# Tuning a nanobody against a Schistocephalus solidus VWA5A protein

The nanobody covers a mostly helical surface, with mixed charged and nonpolar patches, on von Willebrand factor A domain-containing protein 5A from Schistocephalus solidus.

Target sequence (possibly a single domain): MDVAGNEETPKDILVSVAELQNLKGFWKLEAKLAALLDCQLDKLISSKPKKPTELEDAVWATALVVAFLKTKFADRRLEWQLMAKKAQAWLAGRLTAESSVDEVINEAAAVLVATSGPMKQKK

Starting nanobody: EVQLVESGGGVVQPGGSLRLSCAASGSFLSIGVFAWYRQAPGKQRELVALITARDATYSADSVKGRFTISRVNAKDTVYLQMNSLRPEDTALYYCYMFYLEGLDLSEYWGQGTLVTVSS

The predicted pose of the binder on its target:
């Protein structure tokens, strides 16, 4: 229960992430997103896989968001699961047979763990 | 389900070297992200290094240049080569593995192997 006034109350991070999702299911790799993920944009850009084939920026951003939801907000899964399913469907349409959606999401999760600290504890 | 078994810990002098091993068994090892964490007495557990299925590696600044993580998929084993050890590296070292599949996060911890650096 938030007792702060609504004008200065920070938005829920999940609402903010959802507002940035494109109607097709992806996110842009941009400063607004990096701020929501609590990461430096330069580190997100430099971590983008370039081999065997360089990923599109939107593919990487989208994998980063899905990894973020699964690793930081596991306890709020019902609030983000449709957003994540839409994102994963979009990823599946962008990736070639040589890259699976799960593989790319796990690569993104490693970046978040390396830059953000340990996973949120589960009960 | 995944099991992780660490070995290679011990007592070593400052400046010495140790190689930790983490033997993994179970499902989804080929997509898993492996890491070493450590916890010194009175401190929070901290990431030391991690390695991905594509062999991308990341190391904490405090160990960069001294510790190297690697994996040998044929043996399902992850290693931490620890060189130029310092007293502040004294900690319980844990192997950790996670993978994301579908909407689920699965995480696994070993029981830890103790590293003591003292003269």

Nothing here is measured: the structures are computed, and each replacement's effect is inferred from how a prediction model rates the interface. Numbering runs sequentially along each chain, without an antibody scheme. Replacements are always in the binder, and each design is compared with its parent, the best design so far.

## Y99→R and L105→M

The predicted effect of Y99→R with L105→M is positive, making this the new parent. In CDR3, M105 rests against target T71, whereas the leucine lay against target M119. Position 99 only grazes target N106 before and after. The flexible methionine may fit better, but the two replacements cannot be separated.

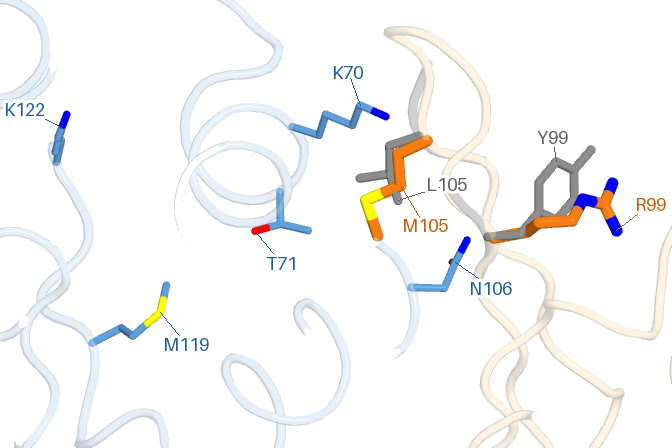
L105→M and Y99→R near target T71, N106 and M119, with old side chains gray, new ones orange and target residues blue. The close-ups each come from a single predicted structure, whose polar contacts are dashed; the discussion ignores those that don't recur across predictions.

## I31→L and F98→R

Combining I31→L and F98→R has a strongly negative predicted effect. The model cannot place this binder reliably. In the parent, I31 of CDR1 touches target E103, and F98 of CDR3 covers target A109 and V113. Putting a charge on that nonpolar patch is a plausible cause, though I31→L may contribute.

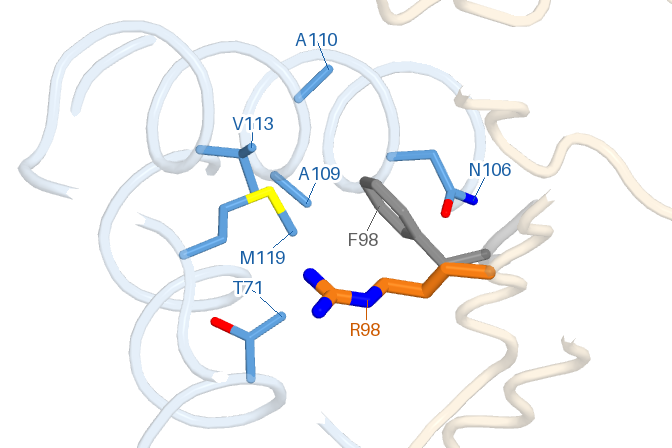
F98→R beside target A109, A110, V113 and M119.

## L103→W

L103→W is predicted to be neutral, so the parent stays. The leucine touches target R77 and K85, while tryptophan also reaches target K70, W80, Q81 and A84. Binder L100 meanwhile loses contact with target I105 and N106, which may offset the wider coverage.

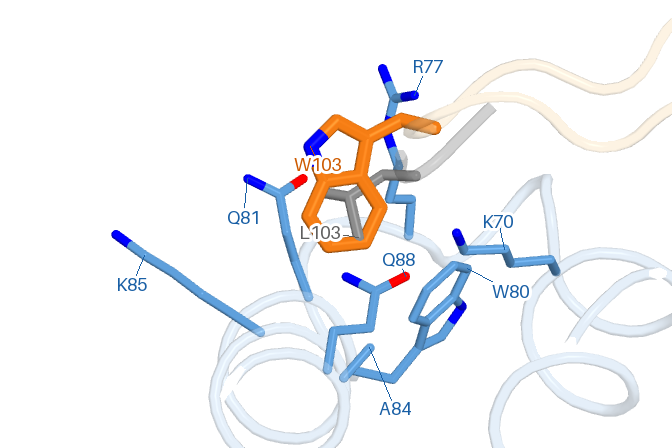
L103→W among target R77, W80, Q81 and K85.

## G102→S

For G102→S, the predicted effect is negative. The glycine backbone hydrogen-bonds to target K70 and D102, but serine keeps only the K70 bond. Binder I31 and L103 also lose contacts, suggesting a small shift in how the binder sits.

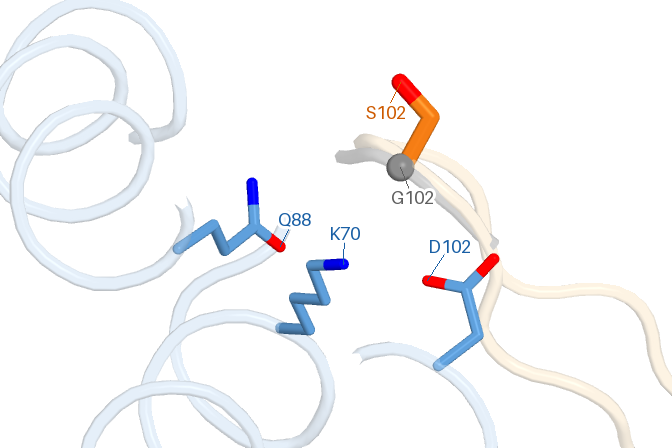
G102→S near target K70, Q88 and D102.

## I31→T and R54→W

Together, I31→T and R54→W make no appreciable predicted difference and are not kept. T31 loses the isoleucine's contact with target E103. In CDR2, R54 forms a salt bridge with target E103 and hydrogen bonds to target S99 and the K51 backbone. Tryptophan gives these up but spreads across target P49, P52 and V104, so surface coverage may compensate.

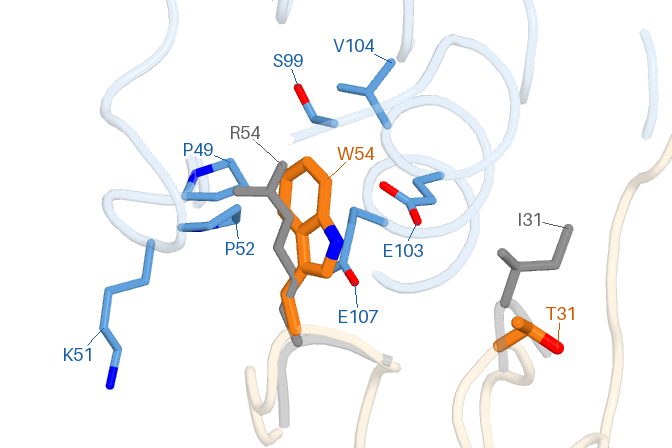
R54→W and I31→T, with target P49, P52, E103 and E107.

## L100→D

L100→D has a positive predicted effect and joins the parent. The leucine lies against target A67, K70, T71, I105 and A109. Aspartate covers less but forms a salt bridge with K70 and keeps the backbone hydrogen bond to target N106. Binder G102 trades its bond to target D102 for one to Q88. Pairing with the lysine apparently outweighs repulsion from nearby target D102.

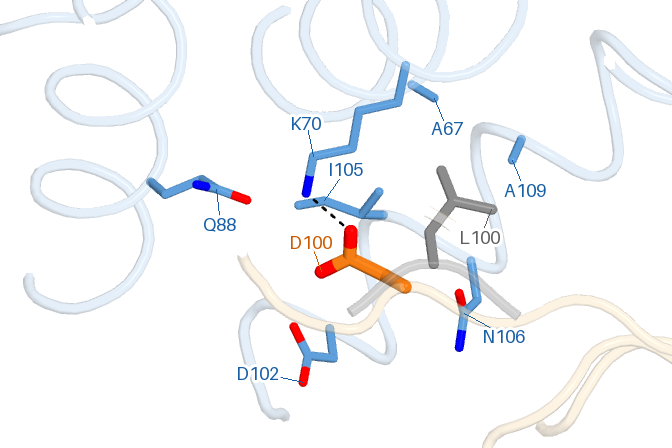
L100→D beside target K70, D102, I105 and N106.

## A56→R and R99→T

With A56→R and R99→T, the predicted effect is positive, and both carry forward. In CDR2, alanine hardly reaches target E107, whereas R56 forms a salt bridge with it, touches target P49 and hydrogen-bonds to the target S47 backbone. T99 hydrogen-bonds to target N106, which arginine only brushed. Binder R54 also gains a salt bridge to target E107. Either replacement could be responsible.

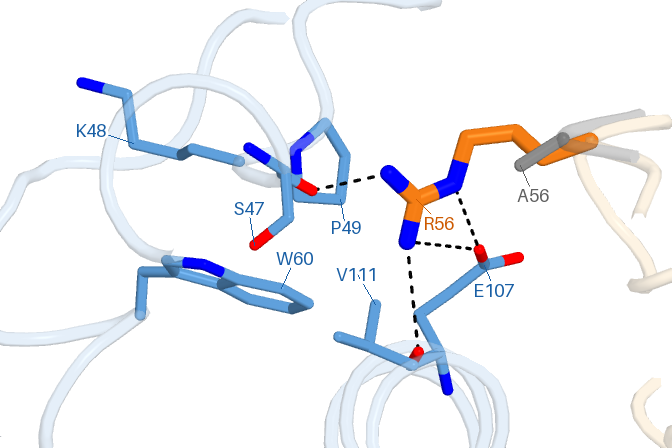
A56→R near target S47, P49 and E107.

## D100→L and L103→Y

The prediction for D100→L with L103→Y is negative. Leucine regains target A67 and T71 but gives up the K70 salt bridge, and binder G102 loses its bonds to target Q88 and D102. Y103 reaches target Q81, where the parent's leucine has little contact. The result fits the earlier preference for aspartate, though tyrosine may share the blame.

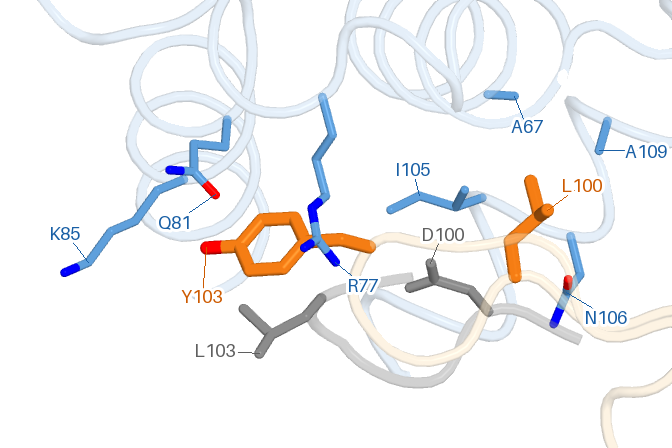
D100→L and L103→Y, with target A67, R77, Q81 and I105.

## L50→F

A neutral predicted effect follows L50→F, leaving the parent in place. The ring settles against target A110, V113 and A114, a patch the CDR2 leucine only skims. However, binder R54 loses its salt bridge and backbone bond to target E107, possibly cancelling the benefit.

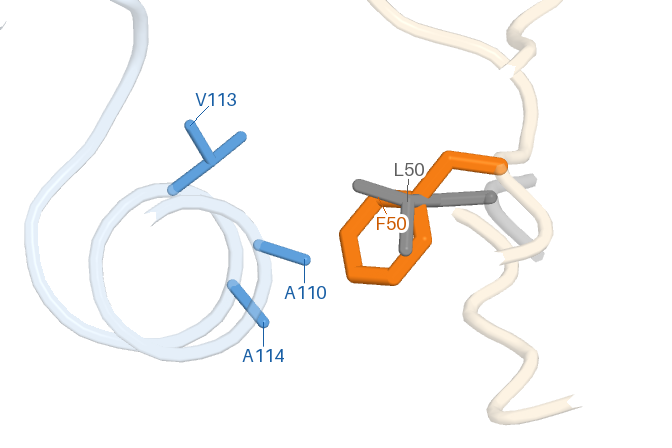
L50→F against target A110, V113 and A114.

## G102→D

G102→D leaves the prediction essentially unchanged and is not adopted. The backbone still bonds to target K70 and Q88 but no longer to target D102. Serine lost that bond too, in an earlier parent, so its loss does not explain their different outcomes.

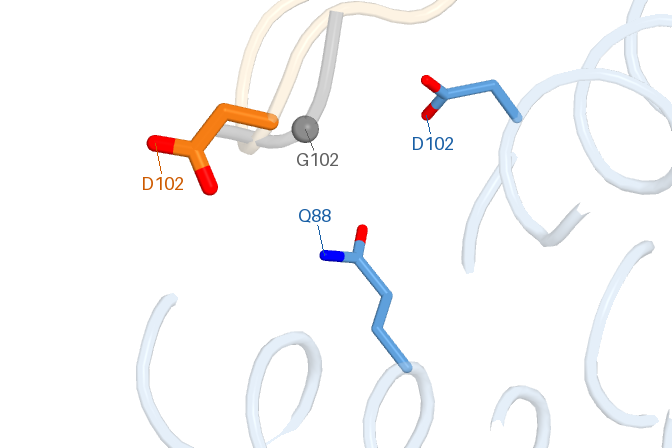
G102→D near target Q88 and D102.

## I31→S and G32→L

The predicted effect of I31→S plus G32→L is sharply negative. No dependable binding arrangement emerges. The parent's I31 lies against target D102 and E103, with its backbone bonded to target N106, which G32 just brushes. Serine may cover too little, or leucine may crowd the helix.

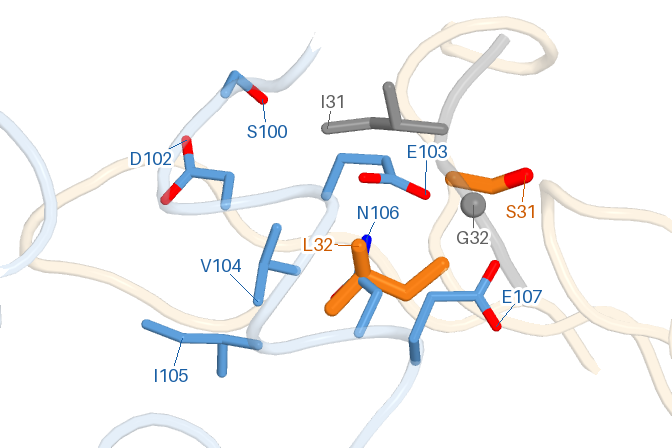
I31→S and G32→L laid onto the parent's pose, near target D102, E103 and N106.

## D104→F

Predicted to be neutral, D104→F is left behind. The aspartate forms salt bridges with target R77 and K122, while phenylalanine makes little contact. These bridges seem dispensable, perhaps because exposed charges are well satisfied by water.

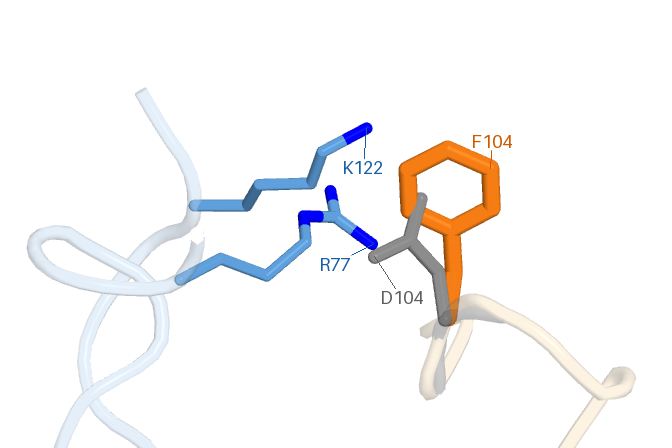
D104→F near target R77 and K122.

## T99→V

T99→V has no clear predicted effect, so threonine stays. Valine is similar in shape but lacks the hydroxyl, and the hydrogen bond to target N106 disappears. That bond seems to matter little, hinting that R56 supplied more of the earlier joint gain.

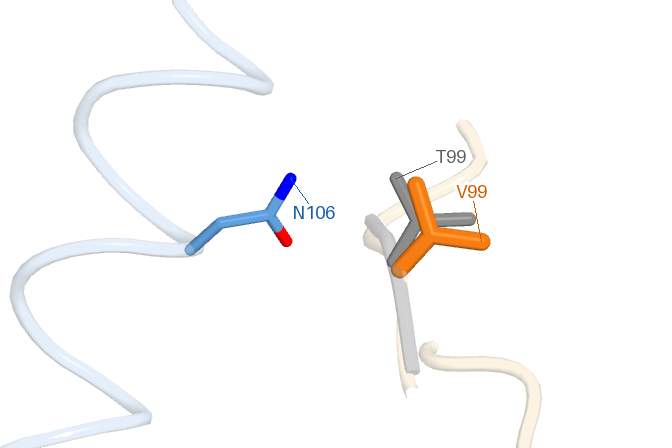
T99→V beside target N106.

## Y96→Q and L103→F

The pair Y96→Q and L103→F comes out neutral in the prediction and is not retained. Before and after, position 96 only grazes target M119, and position 103 target K70 and R77. Both look peripheral, and a new hydrogen bond from binder E107 to target Q121 brings no net gain.

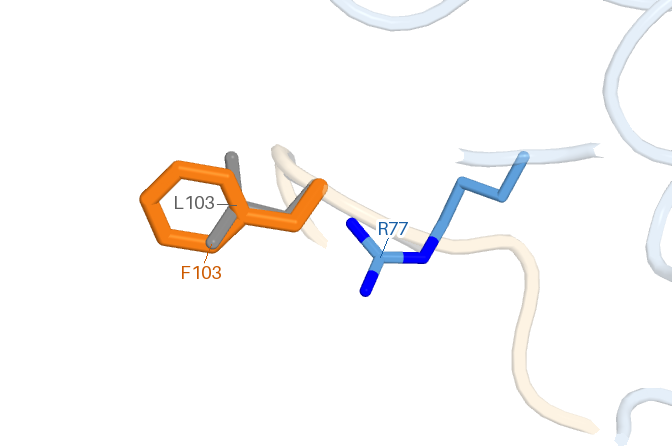
L103→F near target R77.

## V33→S and L103→Y

A negative predicted effect comes with V33→S and L103→Y. In CDR1, valine sits against target N106 and A110, which serine scarcely reaches. Y103 gains contact and a backbone bond with target R77, while binder R54 loses its salt bridge to target E107. Lost nonpolar contact is a reasonable explanation, but tyrosine is never tested alone.

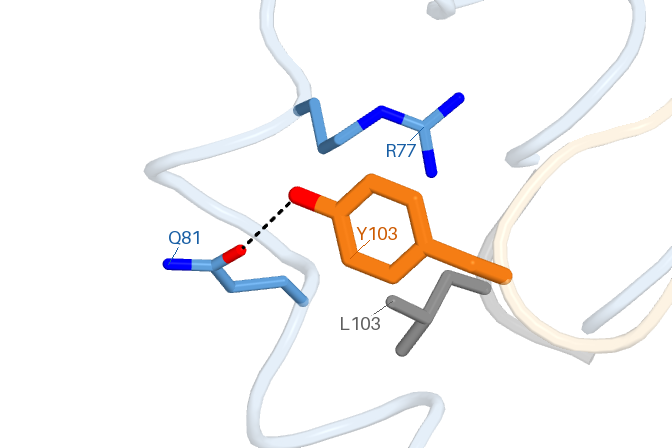
L103→Y near target R77 and Q81.

## R54→L and D100→L

For R54→L with D100→L, the predicted effect is heavily negative. L54 holds only target E107, through contact and a backbone bond, giving up arginine's salt bridges and its reach to target P49, P52 and S99. L100 again lacks the bridge to target K70. Weakening CDR2 and CDR3 together probably explains the size of the drop.

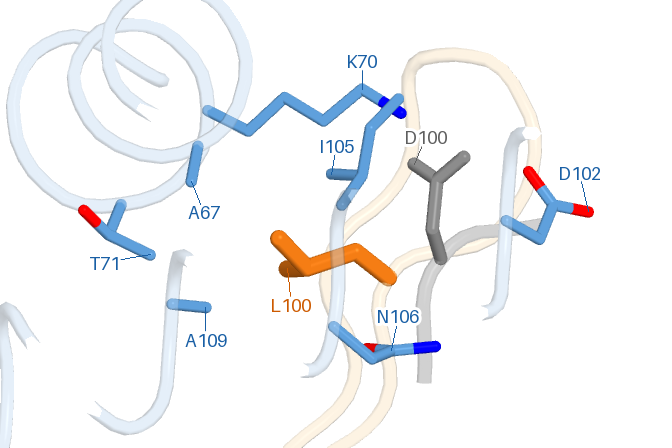
D100→L among target A67, K70, T71 and I105.

## T99→Y and M105→K

T99→Y and M105→K produce a large negative predicted effect. Tyrosine loses the hydrogen bond to target N106. Methionine lies against target K70, A109 and M119, but lysine finds no stable partner, and binder F98 slips off target A110 and V113. A positive charge may be unwelcome so near K70, although tyrosine's bulk could also matter.

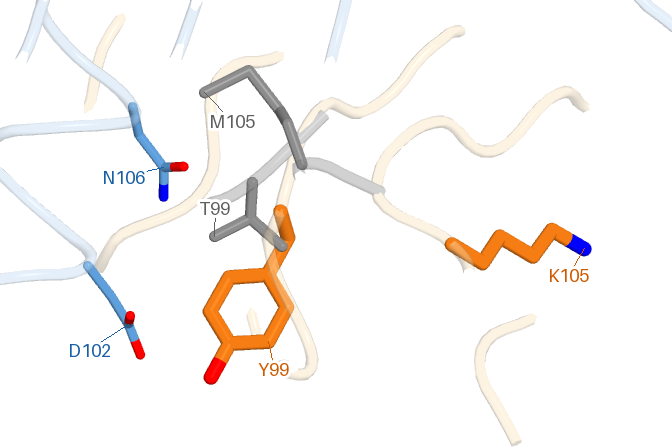
M105→K and T99→Y near target D102 and N106, with the parent laid onto the new pose.

## R54→V and T99→I

The predicted effect is negative for R54→V with T99→I. V54 loses arginine's network and only brushes target E107, while I99 lacks the bond to target N106. Since valine is tolerated at 99, the short side chain at 54 is the likelier cause.

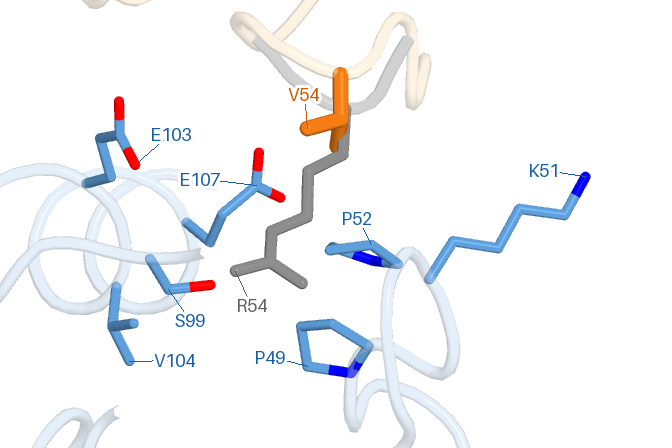
R54→V with target P49, S99, E103 and E107.

## The best design

The best design carries A56→R, Y99→T, L100→D and L105→M. Its predicted interface is confident and ranks far above the starting one.

Final sequence: EVQLVESGGGVVQPGGSLRLSCAASGSFLSIGVFAWYRQAPGKQRELVALITARDRTYSADSVKGRFTISRVNAKDTVYLQMNSLRPEDTALYYCYMFTDEGLDMSEYWGQGTLVTVSS

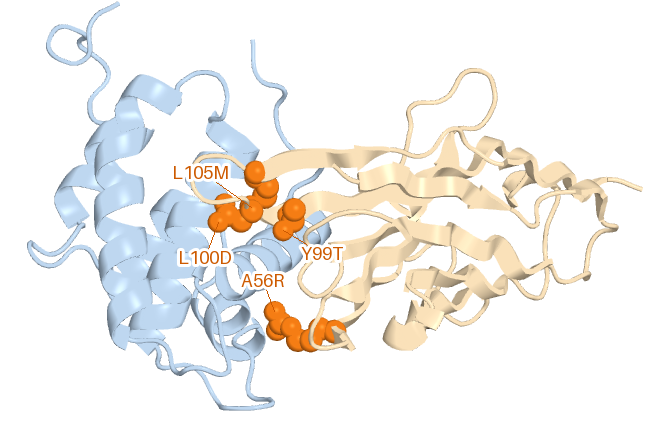
The final complex, with the target pale blue, the binder pale orange and side chains that differ from the start as orange spheres.

## What this target wants

The predictions favor aspartate at binder position 100, paired with target K70, the only replacement that helps when made alone. Around target E103 and E107, they favor arginines at binder 54 and 56. Tryptophan also appears tolerated at 54, whereas designs with leucine or valine there fare worse.

Keep nonpolar side chains at binder V33, F98 and M105, facing the target surface around A109, A110, V113 and M119. Binder I31, G32 and G102 are safest unchanged, and threonine or valine suits 99.

Avoid serine at binder 102, and be wary of positive charge at 98 or 105, serine at 33 and bulk at 32, though those four warnings come from paired replacements. Larger rings at binder 50 or 103 bring no predicted gain, even when they add contact.